# Minibinder variants against ureidoglycolate hydrolase

The target is ureidoglycolate hydrolase from Sulfobacillus.

Target sequence: MITDTELIIPVIPATEETIAPFGILLSPNVLKPGLPIPFYQGSVEEGANLDFVCNGRPVIRTARISYREPEVIWLEHHKILTQVFIGLGNVPFVMVLGEPTSESVPDLNRVKAFYFPGGHGVMLWQKVWHDFPLAVSEPVTIFTINSEEVVDALASQPVPQDMATGDVYKLHVKTHTGKTLRVSF

Starting binder sequence: SENLSESDKQAAREVELFKLAPAAAKNGDDFEDVLAKADVDDGSSAASIAESRARGAEDYALFKKLAQQ

The predicted pose of the binder on its target:
Amino acid sequence: MITDTELIIPVIPATEETIAPFGILLSPNVLKPGLPIPFYQGSVEEGANLDFVCNGRPVIRTARISYREPEVIWLEHHKILTQVFIGLGNVPFVMVLGEPTSESVPDLNRVKAFYFPGGHGVMLWQKVWHDFPLAVSEPVTIFTINSEEVVDALASQPVPQDMATGDVYKLHVKTHTGKTLRVSF
Amino acid sequence: SENLSESDKQAAREVELFKLAPAAAKNGDDFEDVLAKADVDDGSSAASIAESRARGAEDYALFKKLAQQ
């Protein structure tokens, strides 16, 4: 049930097809066409490049996400960074993703919630709106590939607030759209 | 309709288990009944299906614990 001010987003599986508008799915399948490998009699199947982009220095980080109410209060995107998120171990997670827009606000009709099995993930296209991952039950550790400028910008913020610096463009969803978002767990 | 990869099938069946588990845990339904409703046999390997069933059981146990608080 959806009220006039609340949008409830169903969880759908993250598959190659469903994720394509938002990024590249990371899964046990490797992306074709891959690099030909002449060593070890075909035991190595190397996939195609996943063209990661950021300004300046890339940084690798981990984050431990504990269960929280599946509300989406904030959305952010990066104009340059094609951020990578992968769940470590056999613990799944959900991401709320919005298709890129030419405007400074997300199009809520293009926001979806994706379930990733443990060990799966995504490399986001530039400008894809997202929030921090959601745990579905037990805590999940997320491996990320980020940029130094995004990390520095986030580190400079003492309180939750809108951001527009260091390749971080973050906004309070209700203030900018009039709607609250919740994922249907 | 296109054929799903093993990984896509895993995601789909785990979503089905996840959608059913919170309500089943609240209602006190048996997890084996959840498995039966979800129809997780999608032609994937037995090992892949068993892993998804184990994942669903962990989620169900945690949701059941949360529902009792």

All structures and binding outcomes here are computed predictions, not measurements.

## 1. S5D/A11T/E14R/F18H

The variant S5D/A11T/E14R/F18H ranks lower than the starting design, which remains the baseline. In that design, binder Ser5 hydrogen-bonds to target Asn29, Ala11 rests on target Pro117, Glu14 hydrogen-bonds to target Tyr115, and Phe18 lies against target Tyr115, Val136 and Phe185. The variant has no reliable predicted placement. The reversed charge at 14 and the more polar ring at 18 are plausible causes, but neither is tested alone.

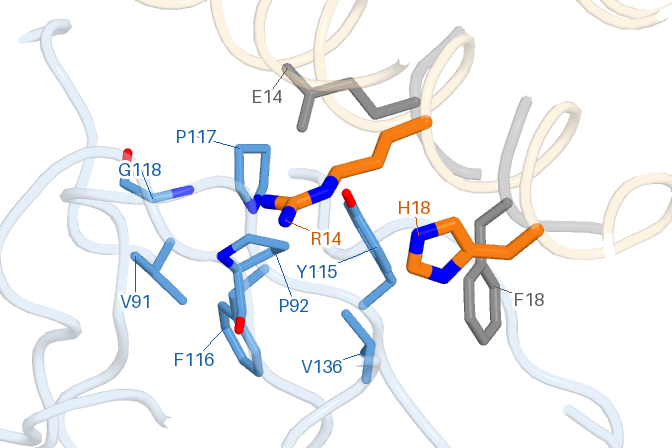
E14R and F18H overlaid on the baseline pose near target Tyr115, Pro117 and Val136, with old side chains gray, new ones orange and target residues blue. Dashes in these pictures mark polar contacts in a single prediction; the description keeps to bonds found in a majority of the models.

## 2. K19Y

K19Y is predicted to impair binding and is dropped. Lys19, on binder helix 1, only grazes target Val11, yet replacing its flexible, charged chain with an aromatic ring leaves the binding geometry uncertain. So marginal a contact does not explain the loss.

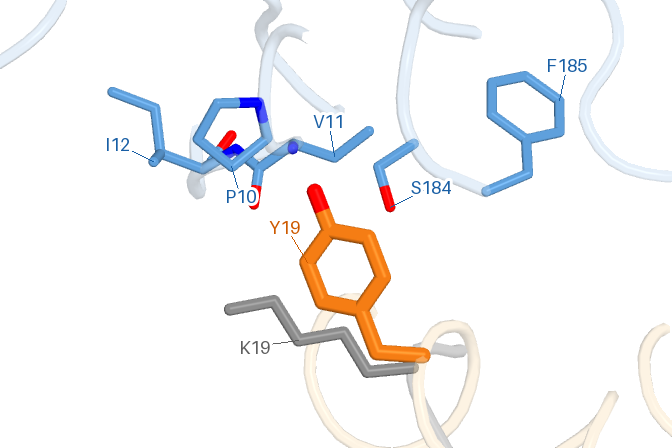
K19Y overlaid on the baseline pose near target Val11 and Phe185.

## 3. S5Q/V15I/F18V/K19Q

With S5Q/V15I/F18V/K19Q, the modelled interaction gets weaker, and the baseline stands. Binder Val15 and Phe18 normally cover a largely nonpolar target patch that includes Pro13, Tyr115 and Val136. Isoleucine may crowd position 15 while valine falls short at 18, and glutamine at 5 could disturb the hydrogen bond to target Asn29. The modelled complex is too uncertain to distinguish these possibilities.

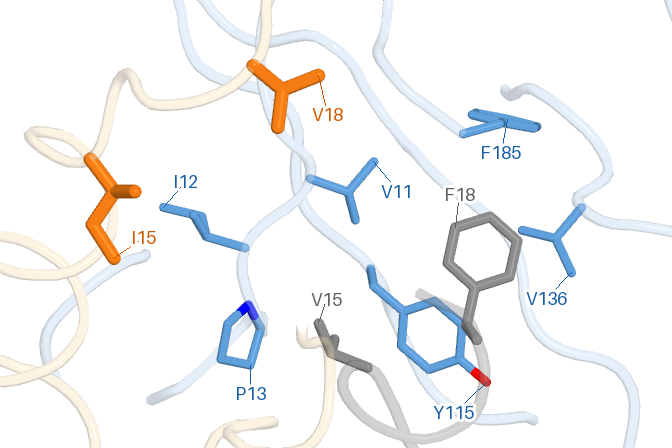
F18V and V15I superimposed on the baseline pose beside target Pro13, Tyr115 and Val136.

## 4. L62I/L66R

L62I/L66R greatly improves the modelled interface and becomes the baseline. On binder helix 3, Ile62 sits against target Ser137 and Glu138, as leucine did. Leu66 had no lasting contact, whereas Arg66 reaches target Tyr67 and hydrogen-bonds to the backbone of target Val136 and Ser137. A like-charge approach between binder Glu58 and target Glu138 also disappears. Arginine's long chain and hydrogen-bond donors suit a loop's exposed carbonyls, making it the likelier contributor, although the two edits are not separated.

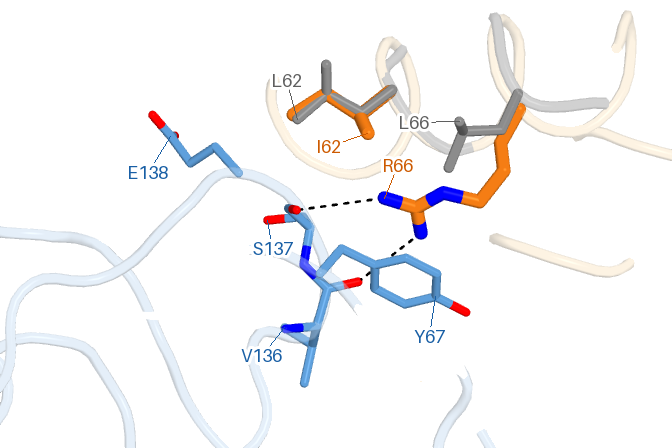
L62I and L66R with target Tyr67, Val136, Ser137 and Glu138.

## 5. D8L/R66W

D8L/R66W ranks far lower than the new baseline and is set aside. Binder Asp8 touches target Thr15 and hydrogen-bonds to the backbone of target Glu16, a bond that leucine's side chain cannot make. Tryptophan at 66 is stiffer than arginine and has fewer donors to offer the target loop. No dependable placement emerges, perhaps because both helices lose a polar anchor.

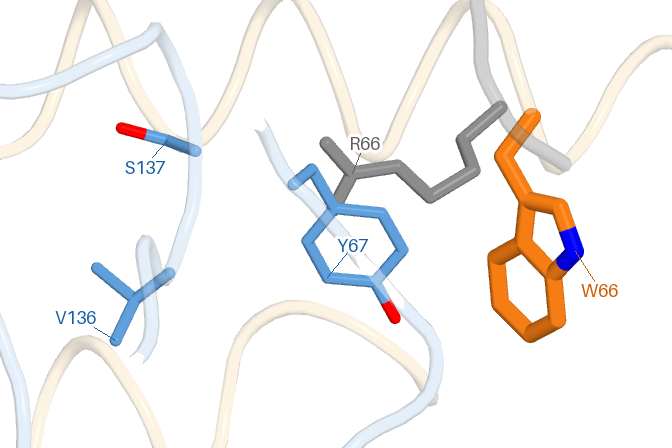
R66W overlaid on the baseline pose near target Tyr67, Val136 and Ser137.

## 6. D8F/E14K

The modelled interaction gets much weaker with D8F/E14K, so neither edit is kept. Phenylalanine cannot reproduce the hydrogen bond from binder Asp8 to the target backbone. Lysine, unlike binder Glu14, cannot accept one from the hydroxyl of target Tyr115. Either change could unsettle helix 1, though the new contacts are unresolved.

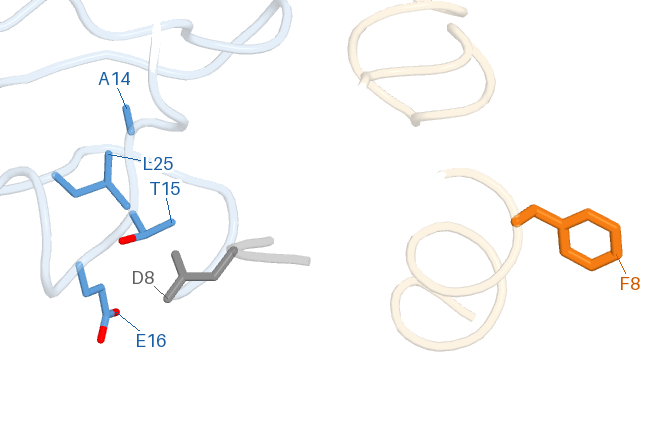
D8F superimposed on the baseline pose beside target Thr15, Glu16 and Leu25.

## 7. D59T

D59T makes the modelled interface deteriorate sharply, and the baseline keeps Asp59. This helix 3 aspartate lies against target Ser137 and hydrogen-bonds to it, while threonine hardly reaches it. Elsewhere, binder Arg66 loses its bond to the target Val136 backbone, Glu14 leaves target Pro117, and Glu58 again approaches the like-charged target Glu138. These wider changes suggest that the carboxylate helps position the whole binder.

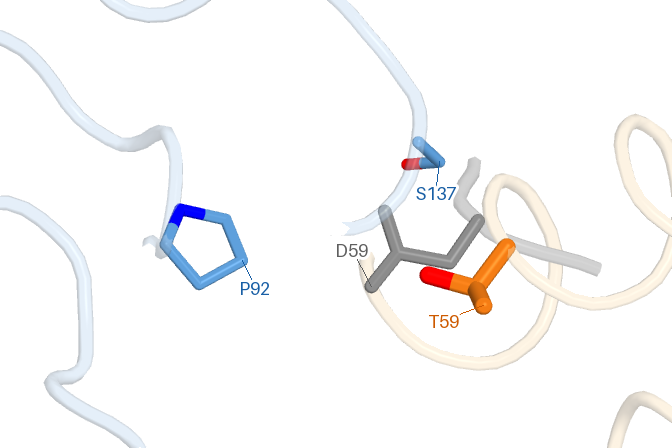
D59T with target Pro92 and Ser137.

## 8. D8L/K19Y

D8L/K19Y is predicted to impair binding severely and is not carried forward. Leucine removes the negative charge near target Glu16, but also gives up the hydrogen bond to that residue's backbone. The binder cannot be placed with confidence. Because K19Y is already unfavorable alone, the loss cannot be assigned to position 8.

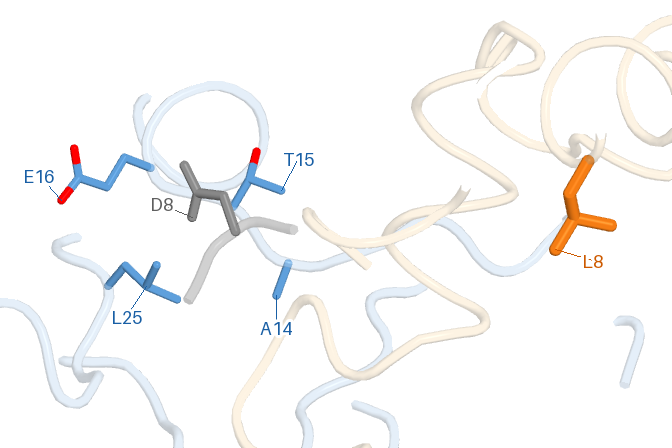
D8L overlaid on the baseline pose near target Thr15 and Glu16.

## 9. E2D/A12V/E16K/F18L

The combination E2D/A12V/E16K/F18L ranks far lower, leaving the baseline unchanged. The binder's Glu2 and Glu16 have no persistent target contacts. Its Ala12 skims target Pro13, and Phe18 meets target Val11, Tyr115, Val136 and Phe185. The variant thus resizes two interface side chains and reverses a charge elsewhere, and its uncertain pose does not show which matters.

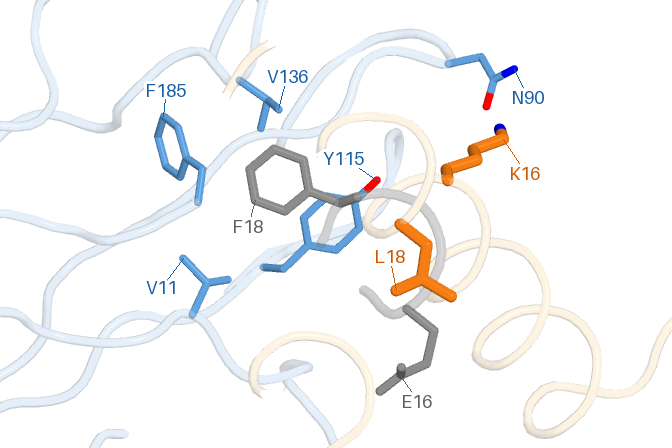
F18L and E16K with target Val11, Tyr115, Val136 and Phe185.

## 10. D8E/R66Y

With D8E/R66Y, the modelled interface deteriorates greatly, and both edits are discarded. Glutamate keeps the charge of binder Asp8, but its extra carbon may misalign the bond to the target Glu16 backbone. Tyrosine could in principle lie against target Tyr67, yet would hardly replace arginine's bonds to the target Val136 and Ser137 backbone. Both explanations are inferences, since no trustworthy pose is found.

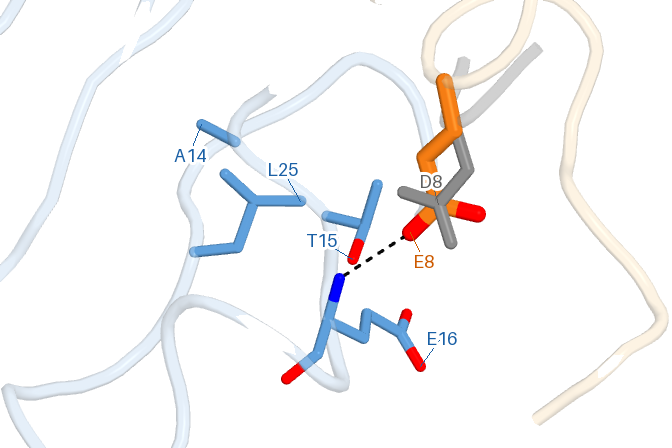
D8E with target Ala14, Thr15, Glu16 and Leu25.

## 11. S7I/D8H

S7I/D8H gives a much weaker modelled interaction, so the baseline holds. Binder Ser7 brushes target Ser27, Pro28, Asn29 and His120, a mostly polar rim that may not suit a bulky hydrocarbon. Histidine at 8 may fail to reproduce aspartate's backbone hydrogen bond. Where the new side chains would sit is unclear.

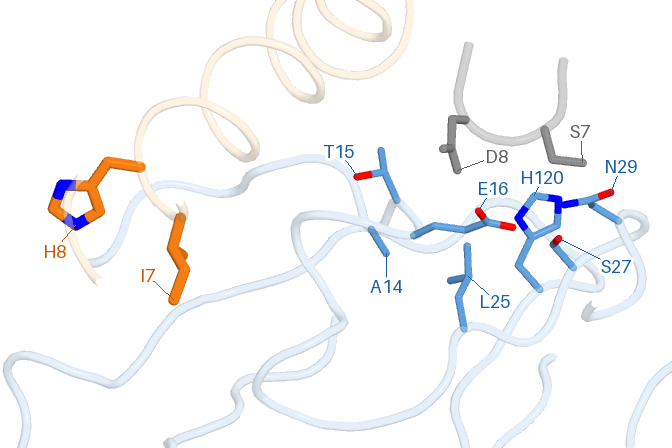
D8H and S7I overlaid on the baseline pose near target Glu16, Asn29 and His120.

## 12. F18L

On its own, F18L ranks far higher and becomes the baseline. Binder Leu18 keeps the contacts with target Tyr115, Val136 and Phe185 but gives up target Val11. Binder Ala11 now meets target Pro13 and Phe63 meets target Val136, while Glu14 loses touch with target Pro117. A smaller, still hydrophobic side chain may let both helices settle more closely. Variant 9 contains the same edit, which shows how companions can mask a favorable change.

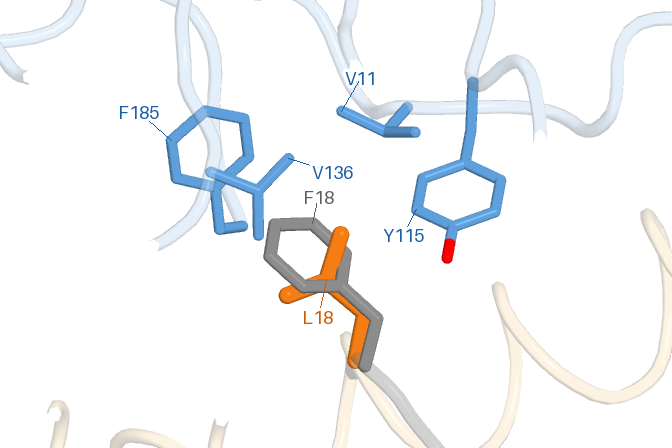
F18L with target Val11, Tyr115, Val136 and Phe185.

## 13. S1R/A12L/E14G/R55Y

S1R/A12L/E14G/R55Y is predicted to impair binding greatly and is dropped. Binder Arg55 forms a salt bridge with target Glu138, hydrogen-bonds to the target Asn90 backbone and leans on target Pro92. Tyrosine lacks the charge for that bridge. Glycine at 14 removes the side chain that bonds to target Tyr115 and may loosen the helix, while leucine at 12 adds bulk beside target Pro13. Binder Ser1 has no stable contact to lose. With no reliable pose, these effects cannot be separated.

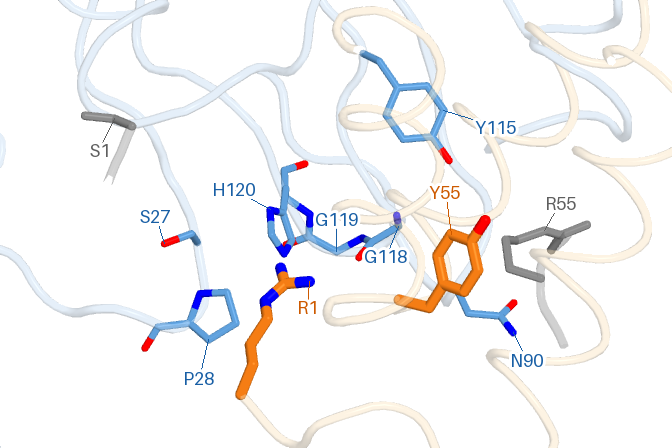
R55Y and S1R superimposed on the baseline pose with target Ser27, Pro28 and Asn90.

## 14. A12V

The modelled interaction gets far weaker with A12V alone, and the baseline retains alanine. Binder Ala12 rests against target Pro13, and with valine the binding geometry becomes uncertain. In this sequence, the branched side chain may fit less easily or favor the helix less, but the contacts establish no cause.

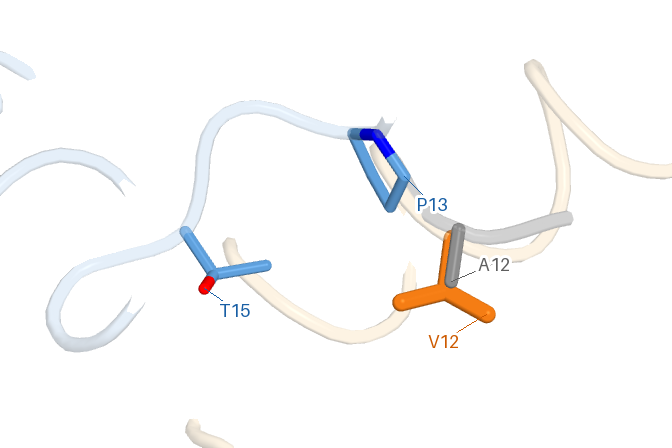
A12V with target Pro13 and Thr15.

## 15. S5Q/D8S/I62R/R66F

S5Q/D8S/I62R/R66F ranks much lower and is not adopted. It replaces binder Ser5, Asp8 and Arg66, which hydrogen-bond to target Asn29, Glu16 and Val136 respectively. Arginine at 62 might be expected to pair with target Glu138, which Ile62 touches, but no convincing complex is predicted. Disturbing several polar anchors probably outweighs any such attraction.

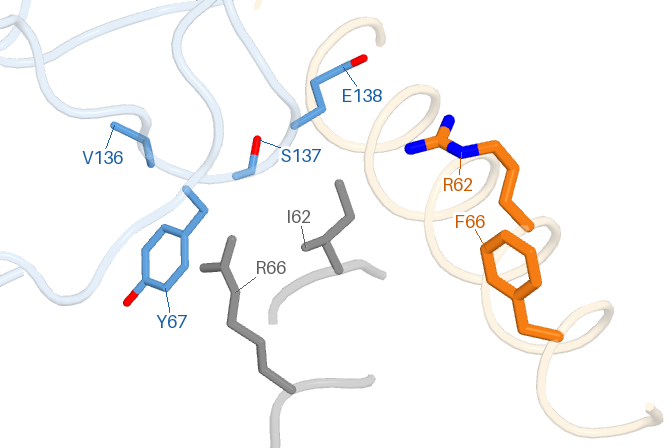
R66F and I62R overlaid on the baseline pose near target Tyr67, Ser137 and Glu138.

## 16. Q10R/A12V/P22V/A57R

Q10R/A12V/P22V/A57R is predicted to improve binding, and all four edits are kept. Binder Arg10 retains glutamine's contact with target Pro117 and adds hydrogen bonds to target Asn90 and the target Gly118 backbone. Val22 sits against target Phe185, which proline only grazed, and may also make helix 1 more regular. Arg57 makes no sustained target contact.

Binder Val12 rests on target Pro13 and is tolerated here despite its large penalty alone, a difference the contacts do not explain. Arg10 and Val22 are plausible sources of the gain, but neither is isolated.

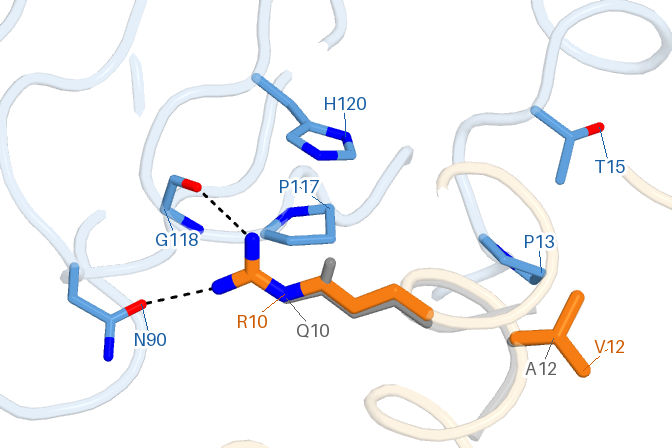
Q10R and A12V with target Pro13, Asn90, Pro117 and Gly118.

## What the predictions favor

Variant 16 is the best overall. It carries Q10R/A12V/F18L/P22V/A57R/L62I/L66R, ranks far higher than the starting design and has a confidently predicted interface.

Final binder sequence: SENLSESDKRAVREVELLKLAVAAAKNGDDFEDVLAKADVDDGSSAASIAESRARGREDYAIFKKRAQQ

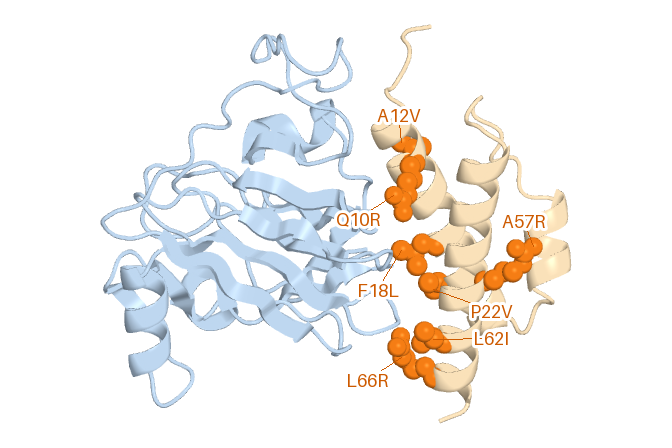
The final complex, with the target pale blue, the binder pale orange and side chains that differ from the start as orange spheres.

The predictions favor a modestly sized nonpolar core surrounded by hydrogen bonds. On binder helix 1, Ala11, Val15, Leu18 and Val22 cover target Pro13, Tyr115, Pro117, Val136 and Phe185, with leucine clearly preferred to phenylalanine at 18. Around them, the favored design has a small polar Ser5 for target Asn29, carboxylates at 8 and 14 for the target Glu16 backbone and Tyr115, and a long donor, Arg10, for target Asn90 and Gly118.

On helix 3, the predictions favor a firm hold on the target loop from Val136 to Glu138. Binder Arg55 supplies the salt bridge, Asp59 bonds to target Ser137, Ile62 and Phe63 add nonpolar packing, and Arg66 bonds to the loop backbone.

The clearest edits to avoid are D59T, K19Y and A12V without its companions. Replacing binder Asp8, Glu14 or Arg55, or putting an aromatic residue at 66, also ranks lower wherever it appears, although that evidence comes only from combined edits.